Biochemist: The target is a bacterial holo-[acyl-carrier-protein] synthase: MVVGVGIDICENDRISEMLGKYKERFLNRVFTPEEVSYCLKKKDPIPHLAARFAVKEAFIKALGMRRDLTISYRDVGLKGSEGKKDIHVTGKLAEMLETKTVSSVHFSISHARDYSNACVILERG

The starting binder is a nanobody of 113 residues: QVQLQESGGGLVQPGGSLRLSCAASGTISPRNDLGWYRQAPGKERELVASISSVDLTDYAESVEGRFTISRDNVKNTLYLQMNSLKPEDTAMYYCRDENTKSWGQGTQVTVSS

Folding the sequences together gives this model.
Amino acid sequence: MVVGVGIDICENDRISEMLGKYKERFLNRVFTPEEVSYCLKKKDPIPHLAARFAVKEAFIKALGMRRDLTISYRDVGLKGSEGKKDIHVTGKLAEMLETKTVSSVHFSISHARDYSNACVILERG
Amino acid sequence: QVQLQESGGGLVQPGGSLRLSCAASGTISPRNDLGWYRQAPGKERELVASISSVDLTDYAESVEGRFTISRDNVKNTLYLQMNSLKPEDTAMYYCRDENTKSWGQGTQVTVSS
């Protein structure tokens, strides 16, 4: 049974602006070390960072959470390499998955020239 | 159309505290960058504090450690907690949505003994 659906569209330029203004503060606030390492190896890291940001936002929306709660964006992220990426959830967000009895988390990401997006589906049973 | 309205200003003694609020009519996107500005008579408007879409904050050197910017996305409200107020903090305070370039009308803060 689907118990949550979230979608997010992220402008690549907004990620570029935040990275330019905040540099390491932005990377360390939002992304796991693994996500940073993976994305910074790309010729153009921005769409990859934007896609991962969109995953985090889509996940939070799928849970039905407001951003005013004490949430770490680093508590949800992608792990793995091209073609074998998995969504990894820890901390407060993992506790919420247990509270909602979520058994499966599904995601998909896509890139366009100016935008990156993600969809997250939460299932029970 | 987003309209911004500041409140919480007033007269306070040096060392006192005030909390400014900026309410939005309409929906503020959680992805917007927001800021507090101030303008004293005869001076240019200056940035006091900013908060990014991911809650990274910056402060003017003159207010760092004394002022705290925050937001409540449920209430569509931006806050500025001002502690240890000094006469030099006397100004009209404005909130701004940095993405839409929208300004509020301002709220007066006066610090005098």
């Amino acid at each position: 049974m689907v118990v949550g659906v979230g979608i997010d569209i992220c402008e690549n330029d907004r990620i570029s602006e935040m990275l330019g203004k905040y540099k390491e503060r932005f990377l360390n606030r939002v992304f796991t070390p693994e996500e940073v390492s993976y994305c910074l190896k790309k010729k153009d890291p921005i769409p990859h960072l934007a896609a991962r940001f969109a995953v985090k936002e889509a996940f939070i929306k799928a849970l039905g959470m407001r951003r005013d709660l004490t949430i770490s964006y680093r508590d949800v992220g992608l792990k793995g390499s091209e073609g074998k990426k998995d969504i990894h959830v820890t901390g407060k967000l993992a506790e919420m998955l247990e509270t909602k009895t979520v058994s499966s988390v599904h995601f998909s990401i896509s890139h366009a020239r100016d935008y990156s997006n993600a969809c997250v589906i939460l299932e029970r049973g | 159309q987003v309209q911004l309205q500041e409140s919480g200003g007033g007269l306070v003694q040096p060392g006192g505290s005030l909390r400014l609020s900026c309410a939005a009519s309409g929906t503020i996107s959680p992805r917007n960058d927001l800021g507090w500005y101030r303008q004293a008579p005869g001076k240019e408007r200056e940035l006091v504090a900013s908060i990014s879409s991911v809650d990274l904050t910056d402060y003017a050197e003159s207010v760092e450690g004394r002022f705290t910017i925050s937001r409540d996305n449920v209430k569509n409200t931006l806050y500025l907690q001002m502690n240890s107020l000094k006469p030099e903090d006397t100004a009209m305070y404005y909130c701004r949505d940095e993405n839409t370039k929208s300004w509020g009308q301002g709220t007066q803060v006066t610090v005098s003994s």

Where do they meet?

Structural biologist: On a mostly helical surface of the target, where hydrophobic Met18, Tyr22, Phe26, Val30, Phe53 and Tyr73 lie among basic Arg14, Lys21, Arg25 and Arg29. A strand carries Asp8 through Glu11, and a loop carries Arg66 and Arg67. The nanobody engages mainly through CDR1 and CDR2. Numbering is sequential along each chain, not an antibody scheme.

All structures and binding outcomes here come from computation, not measurement. Each candidate modifies the reference, the best design so far, and is compared with it.

Biochemist: What does S50P+T57V do in CDR2?

Structural biologist: Predicted binding is weaker. Position 50 only grazes the target, and Val57 keeps the backbone hydrogen bond that Thr57 makes to target Arg25. The contacts offer little explanation, though proline may strain the nanobody's backbone.

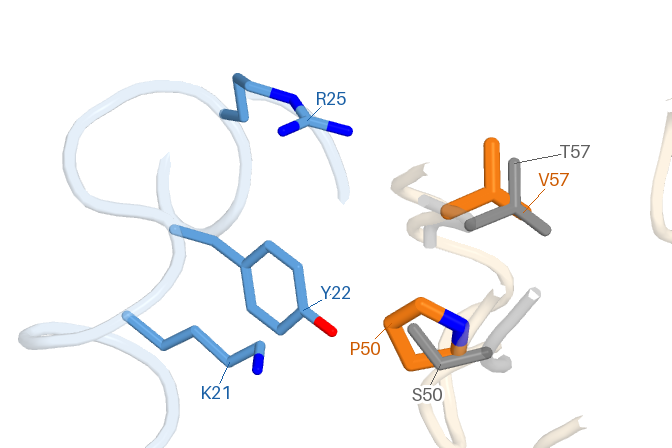
S50P+T57V near target Lys21, Tyr22 and Arg25, with old side chains in gray, new ones in orange and target residues in blue. Each close-up shows one of several predicted models, with close polar atoms joined by dashes; the text counts only contacts that most of the models share.

Biochemist: And P30L+S50Y?

Structural biologist: That is expected to hurt. Pro30 in CDR1 rests against target Arg67, and Ser50 skims Lys21 and Tyr22. With both enlarged, the complex cannot be modelled reliably, so the cause stays open.

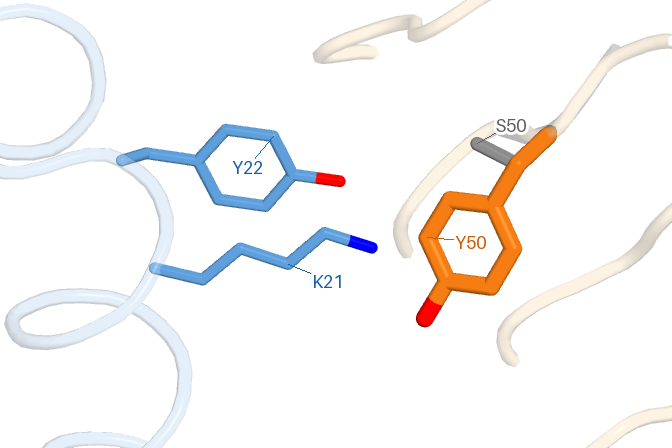
S50Y beside target Lys21 and Tyr22.

Biochemist: How does S53K+D55T fare?

Structural biologist: It is inferior by the score, and its placement is uncertain. Ser53 lies at the edge of contact with target Arg14, Met18 and Tyr73, as Asp55 does with Arg29. Adding a positive charge and removing a negative one may suit these arginines poorly.

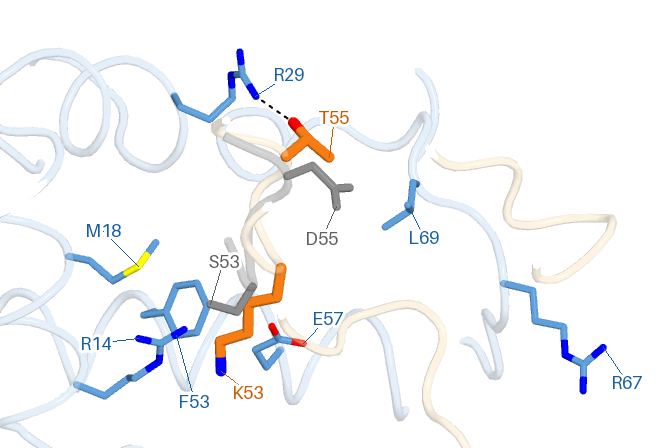
S53K+D55T with target Arg14, Met18, Arg29 and Arg67.

Biochemist: What about V54Y+N99Q, which reaches into CDR3?

Structural biologist: Predicted binding is far weaker, with no dependable arrangement of the partners. Val54 nestles among target Arg29, Val30, Phe53 and Tyr73, whereas Asn99 only brushes Arg14. Tyrosine may be too large for that pocket, but it is not tested alone.

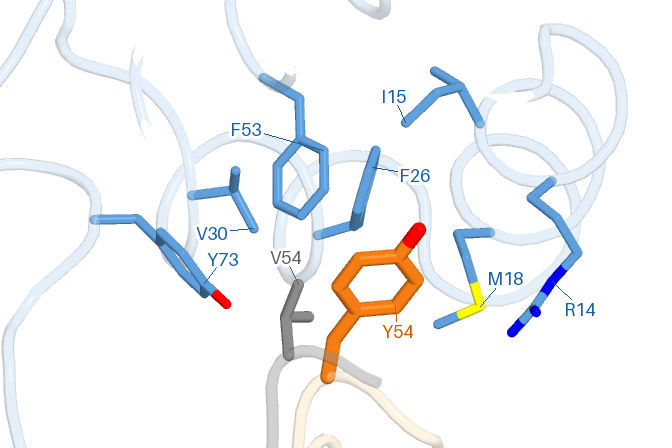
V54Y among target Phe26, Val30, Phe53 and Tyr73.

Biochemist: Suppose we take S53F+N99R.

Structural biologist: The pair is predicted to strengthen binding and becomes the reference. Where serine hardly reached, the binder's Phe53 lies against Arg14, Met18 and the target's own Phe53. Arg99 forms a salt bridge with target Glu11 and leans on Arg14 despite their like charges. Nearby, binder Ser52 moves from Tyr22 to Met18, and binder Asp58 hydrogen-bonds to Tyr22. Both hydrophobic burial and charge pairing could contribute.

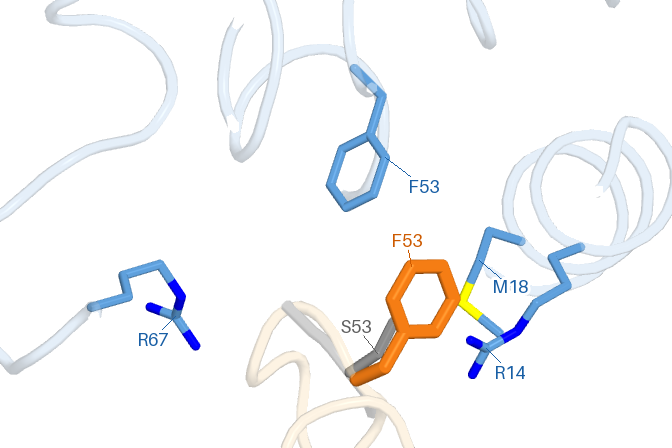
S53F against target Arg14, Met18 and Phe53.

Biochemist: From there, what does R31K+S52A give?

Structural biologist: It is predicted to be harmful. Lys31 keeps arginine's salt bridge to target Asp8 and the backbone hydrogen bond to Arg14. Ala52 adds Tyr22 to its Met18 contact, while binder Asp58 loses its hydrogen bond to Tyr22. That loss could matter, but neither replacement can be singled out.

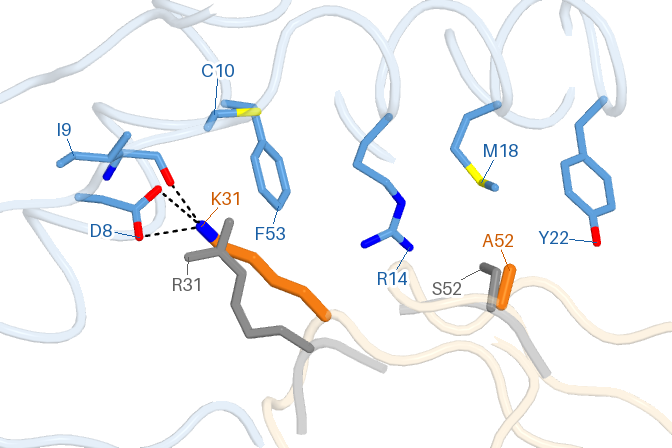
R31K+S52A with target Asp8, Arg14, Met18 and Tyr22.

Biochemist: And D55I+R99K?

Structural biologist: It is expected to hurt a great deal. In the reference, Asp55 pairs with target Arg67 and Arg99 with Glu11. Both salt bridges vanish: Ile55 instead touches Leu69 and makes a backbone hydrogen bond to Arg29, and the shorter Lys99 finds no lasting partner. Those lost charge pairs are a plausible cause.

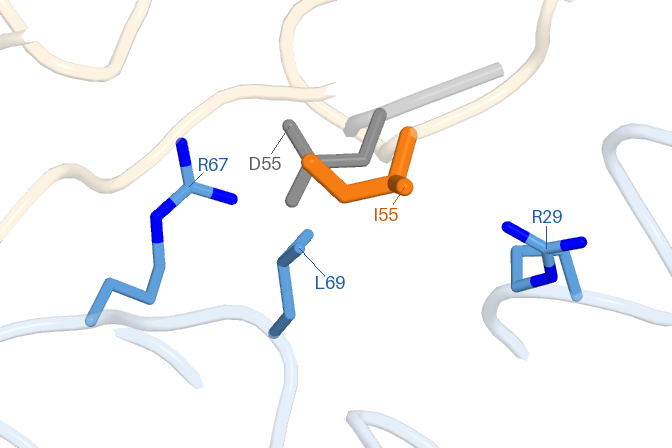
D55I near target Arg29, Arg67 and Leu69.

Biochemist: How does S52K+D58W come out?

Structural biologist: Far inferior by the score, with no trustworthy model of the complex. Ser52 sits against target Met18, and Asp58 engages Tyr22 and forms a salt bridge with Arg25. Tryptophan cannot make that bridge, and lysine brings length and positive charge near target Lys21, so either may be responsible.

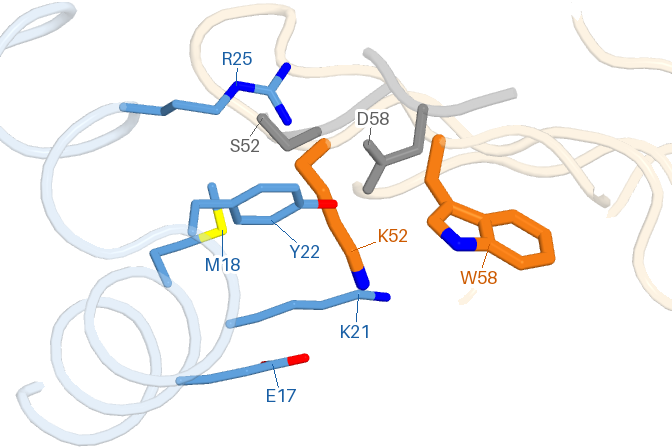
S52K+D58W with target Met18, Lys21, Tyr22 and Arg25.

Biochemist: What happens with F53D+V54I?

Structural biologist: Predicted binding is much weaker. Asp53 gains a salt bridge to target Arg14 but gives up the ring's contacts with target Met18 and Phe53. Ile54 stays in the pocket, exchanging Val30 for Met18, and binder Arg31 switches from Asp8 to Glu57. I infer that a charge pair here is poor compensation for hydrophobic contact, though isoleucine may share the blame.

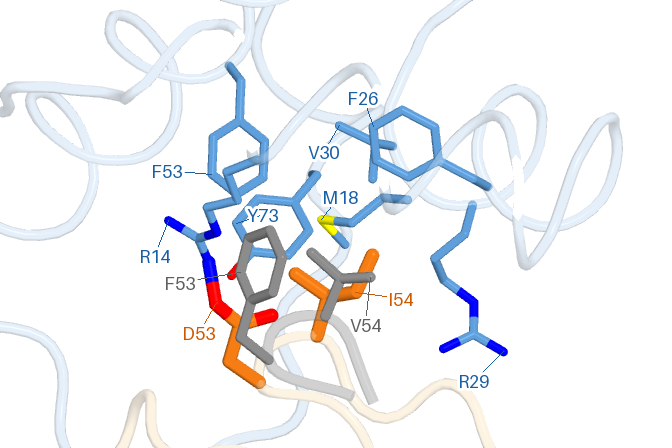
F53D+V54I among target Arg14, Met18, Phe26, Val30 and Phe53.

Biochemist: And S52V by itself?

Structural biologist: It is predicted to weaken binding. Valine touches target Tyr22 as well as Met18, but the nanobody shifts. Its Arg31 leaves Asp8 and Arg14 for Arg66, Asp68 and Tyr73. The branched side chain seems to gain local contact at the cost of the wider fit.

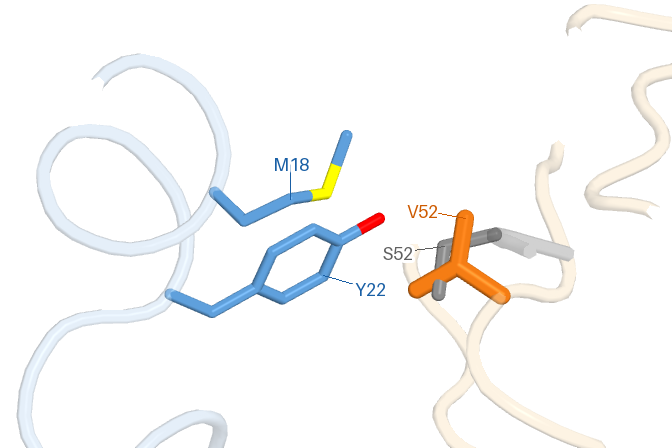
S52V against target Met18 and Tyr22.

Biochemist: What of S52A+L56F?

Structural biologist: That is expected to hurt. Ala52 keeps target Met18, and Phe56 adds Met18 to leucine's contacts with Tyr22, Arg25, Phe26 and Arg29. However, binder Val54 loses target Phe53, Asp55 loses Arg67, and Thr57 loses its backbone bond to Arg25. The larger ring may be displacing its CDR2 neighbors, although alanine's share is unknown.

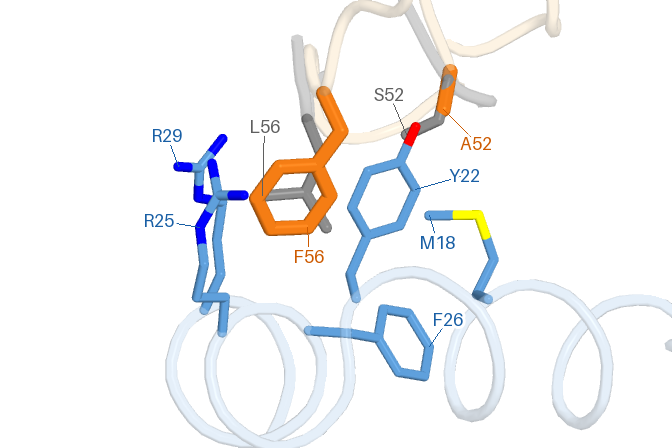
S52A+L56F with target Met18, Tyr22, Arg25, Phe26 and Arg29.

Biochemist: Does D55E make a difference?

Structural biologist: It is predicted to be harmless, leaving things about level, and the reference stands. The longer acid pairs with target Arg29 instead of Arg67, apparently an even trade.

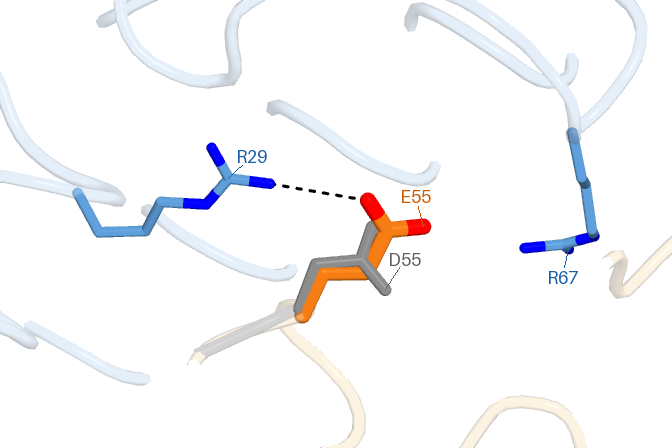
D55E with target Arg29 and Arg67.

Biochemist: How about D33N+L56P?

Structural biologist: Predicted binding is far weaker, and the nanobody's position becomes uncertain. Asn33 removes the CDR1 charge that pairs with target Arg14. Proline removes leucine's reach toward Tyr22, Arg25, Phe26 and Arg29 and restricts the backbone. I suspect the proline, but this pair cannot establish that.

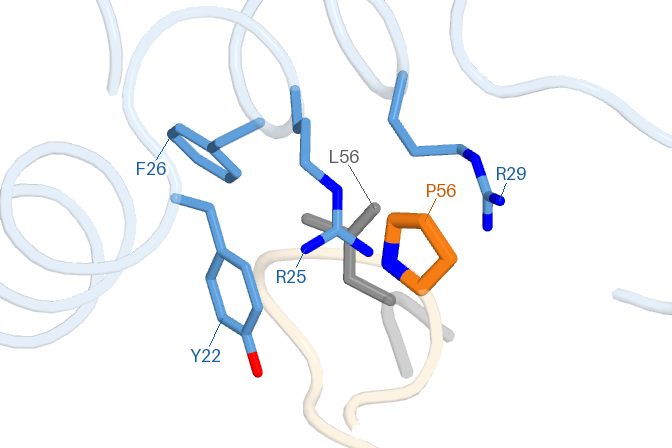
L56P laid onto the earlier design's pose, near target Tyr22, Arg25, Phe26 and Arg29.

Biochemist: And two tyrosines, F53Y+L56Y?

Structural biologist: They are predicted to be very harmful, and no convincing complex emerges. The binder's Phe53 and Leu56 both meet largely hydrophobic surfaces, around target Met18 and Phe26 respectively. Tyrosine adds bulk and a hydroxyl that may lack room or a partner at either site.

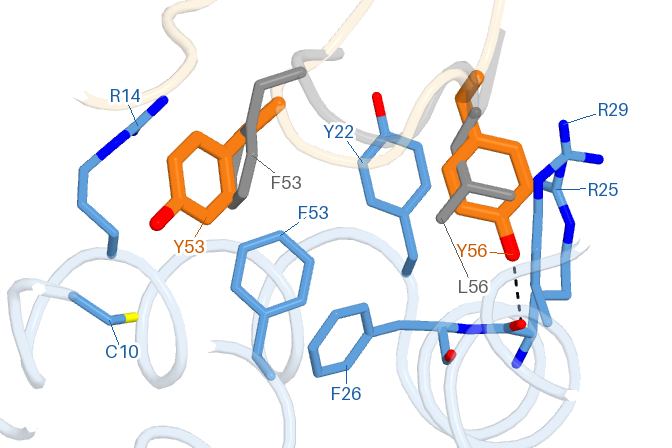
F53Y+L56Y with target Arg14, Tyr22, Phe26 and Phe53.

Biochemist: What does D33I do alone?

Structural biologist: It is expected to help, and it joins the reference. Isoleucine abandons the salt bridge to target Arg14 and settles against Met18 and Lys21. Binder Arg31 now lies against Arg14, Ser52 against Tyr22 and Val54 against Arg29, although binder Phe53 loses Arg14 and Asp58 loses its hydrogen bond to Tyr22. Covering methionine and presumably lysine's hydrocarbon stem seems worth more than the charge pair.

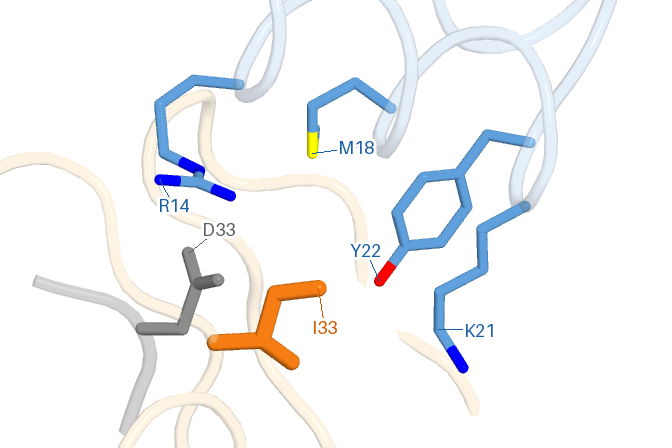
D33I with target Arg14, Met18, Lys21 and Tyr22.

Biochemist: And R31L, also in CDR1?

Structural biologist: It is predicted to weaken binding sharply. Leucine preserves the contacts with target Arg14 and Phe53, but loses arginine's salt bridge to Asp8 and its hydrogen bond to the Ile9 backbone. With only one replacement, the evidence points to those polar links to the strand.

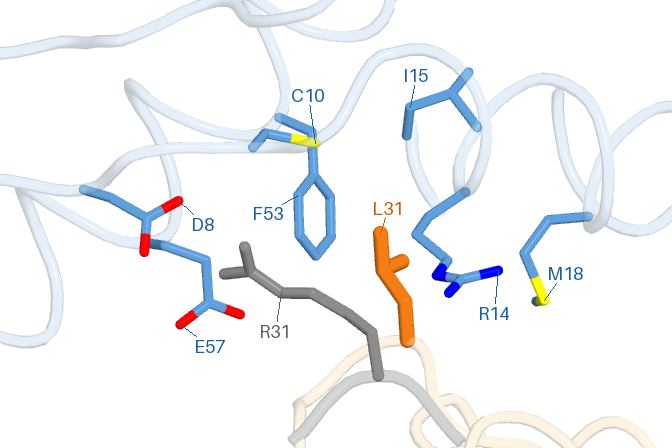
R31L near target Asp8, Arg14 and Phe53.

Biochemist: What about S29Y+D55E?

Structural biologist: Predicted binding is stronger, and both replacements enter the reference. Asp55 by now only skims target Arg29, whereas Glu55 forms salt bridges to both Arg29 and Arg67. Neither serine nor tyrosine at CDR1 position 29 holds a persistent target contact. The bridging is an appealing explanation, but D55E alone made no clear difference in the earlier reference, so Tyr29 or the changed surroundings may matter.

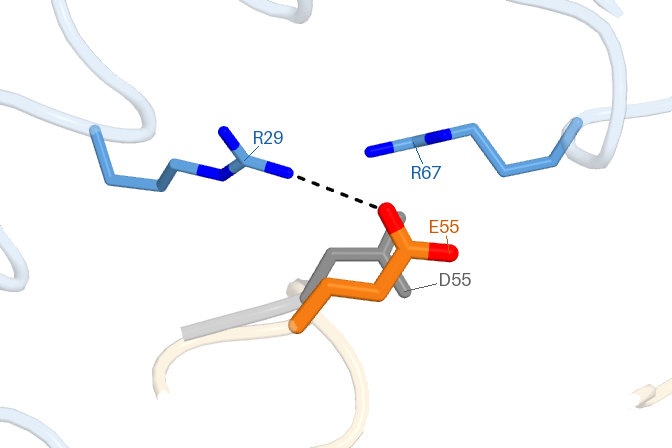
D55E with target Arg29 and Arg67.

Biochemist: And S50T+S52A?

Structural biologist: It is inferior by the score. Thr50 still only grazes target Tyr22, and Ala52 keeps Met18 and Tyr22. Elsewhere binder Asn32, Ile33 and Arg99 gain contacts with Arg14, Glu17 and Asp13 respectively, while Glu55 loses its bridge to Arg29. The contacts give no clear account of the decline.

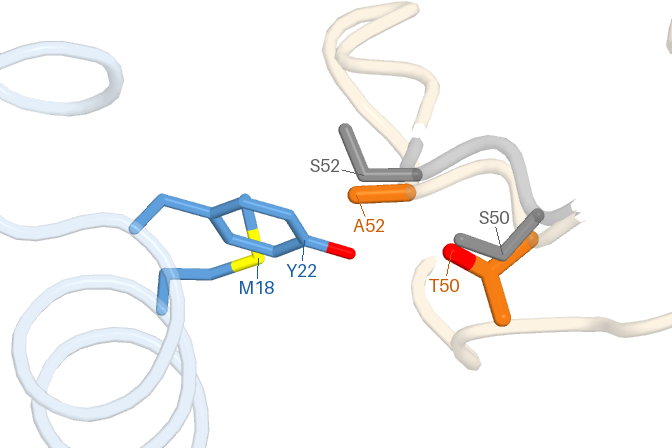
S50T+S52A beside target Met18 and Tyr22.

Biochemist: Which design is best overall?

Structural biologist: The one carrying S29Y+D33I+S53F+D55E+N99R, which is far superior to the start by the score and has a confidently modelled interface.

Its sequence is: QVQLQESGGGLVQPGGSLRLSCAASGTIYPRNILGWYRQAPGKERELVASISFVELTDYAESVEGRFTISRDNVKNTLYLQMNSLKPEDTAMYYCRDERTKSWGQGTQVTVSS

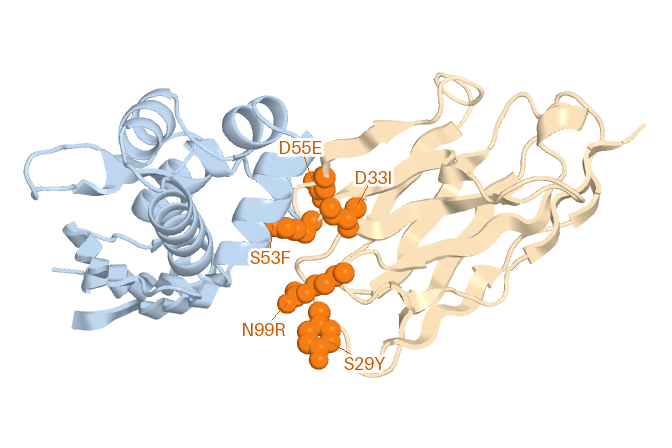
The whole final complex, with the target in pale blue, the binder in pale orange and side chains that differ from the start as orange spheres.

Biochemist: So what does this target want from a binder?

Structural biologist: The predictions favor a closely fitted hydrophobic center. Binder Ile33 covers target Met18 and Lys21, and binder Phe53 meets target Met18 and Phe53. Val54 fills the pocket formed by Phe26, Arg29, Val30 and Tyr73, and Leu56 lies along Tyr22, Arg25, Phe26 and Arg29.

Around that center they favor long or well-placed complementary charges: binder Arg31 to target Asp8 and the Ile9 backbone, Arg99 to Glu11, Glu55 to Arg29 and Arg67, and Asp58 to Arg25. The backbones of binder Val54 and Thr57 add hydrogen bonds to Arg29 and Arg25.

The clearest things to avoid in the binder are losing the polar tip of Arg31 and putting valine in place of Ser52. On evidence from paired replacements only, the predictions also favor keeping Ser50 and the charges at 55, 58 and 99, and avoiding charged or hydroxyl-bearing groups at 53, aromatic rings at 54 and 56, and proline at 56.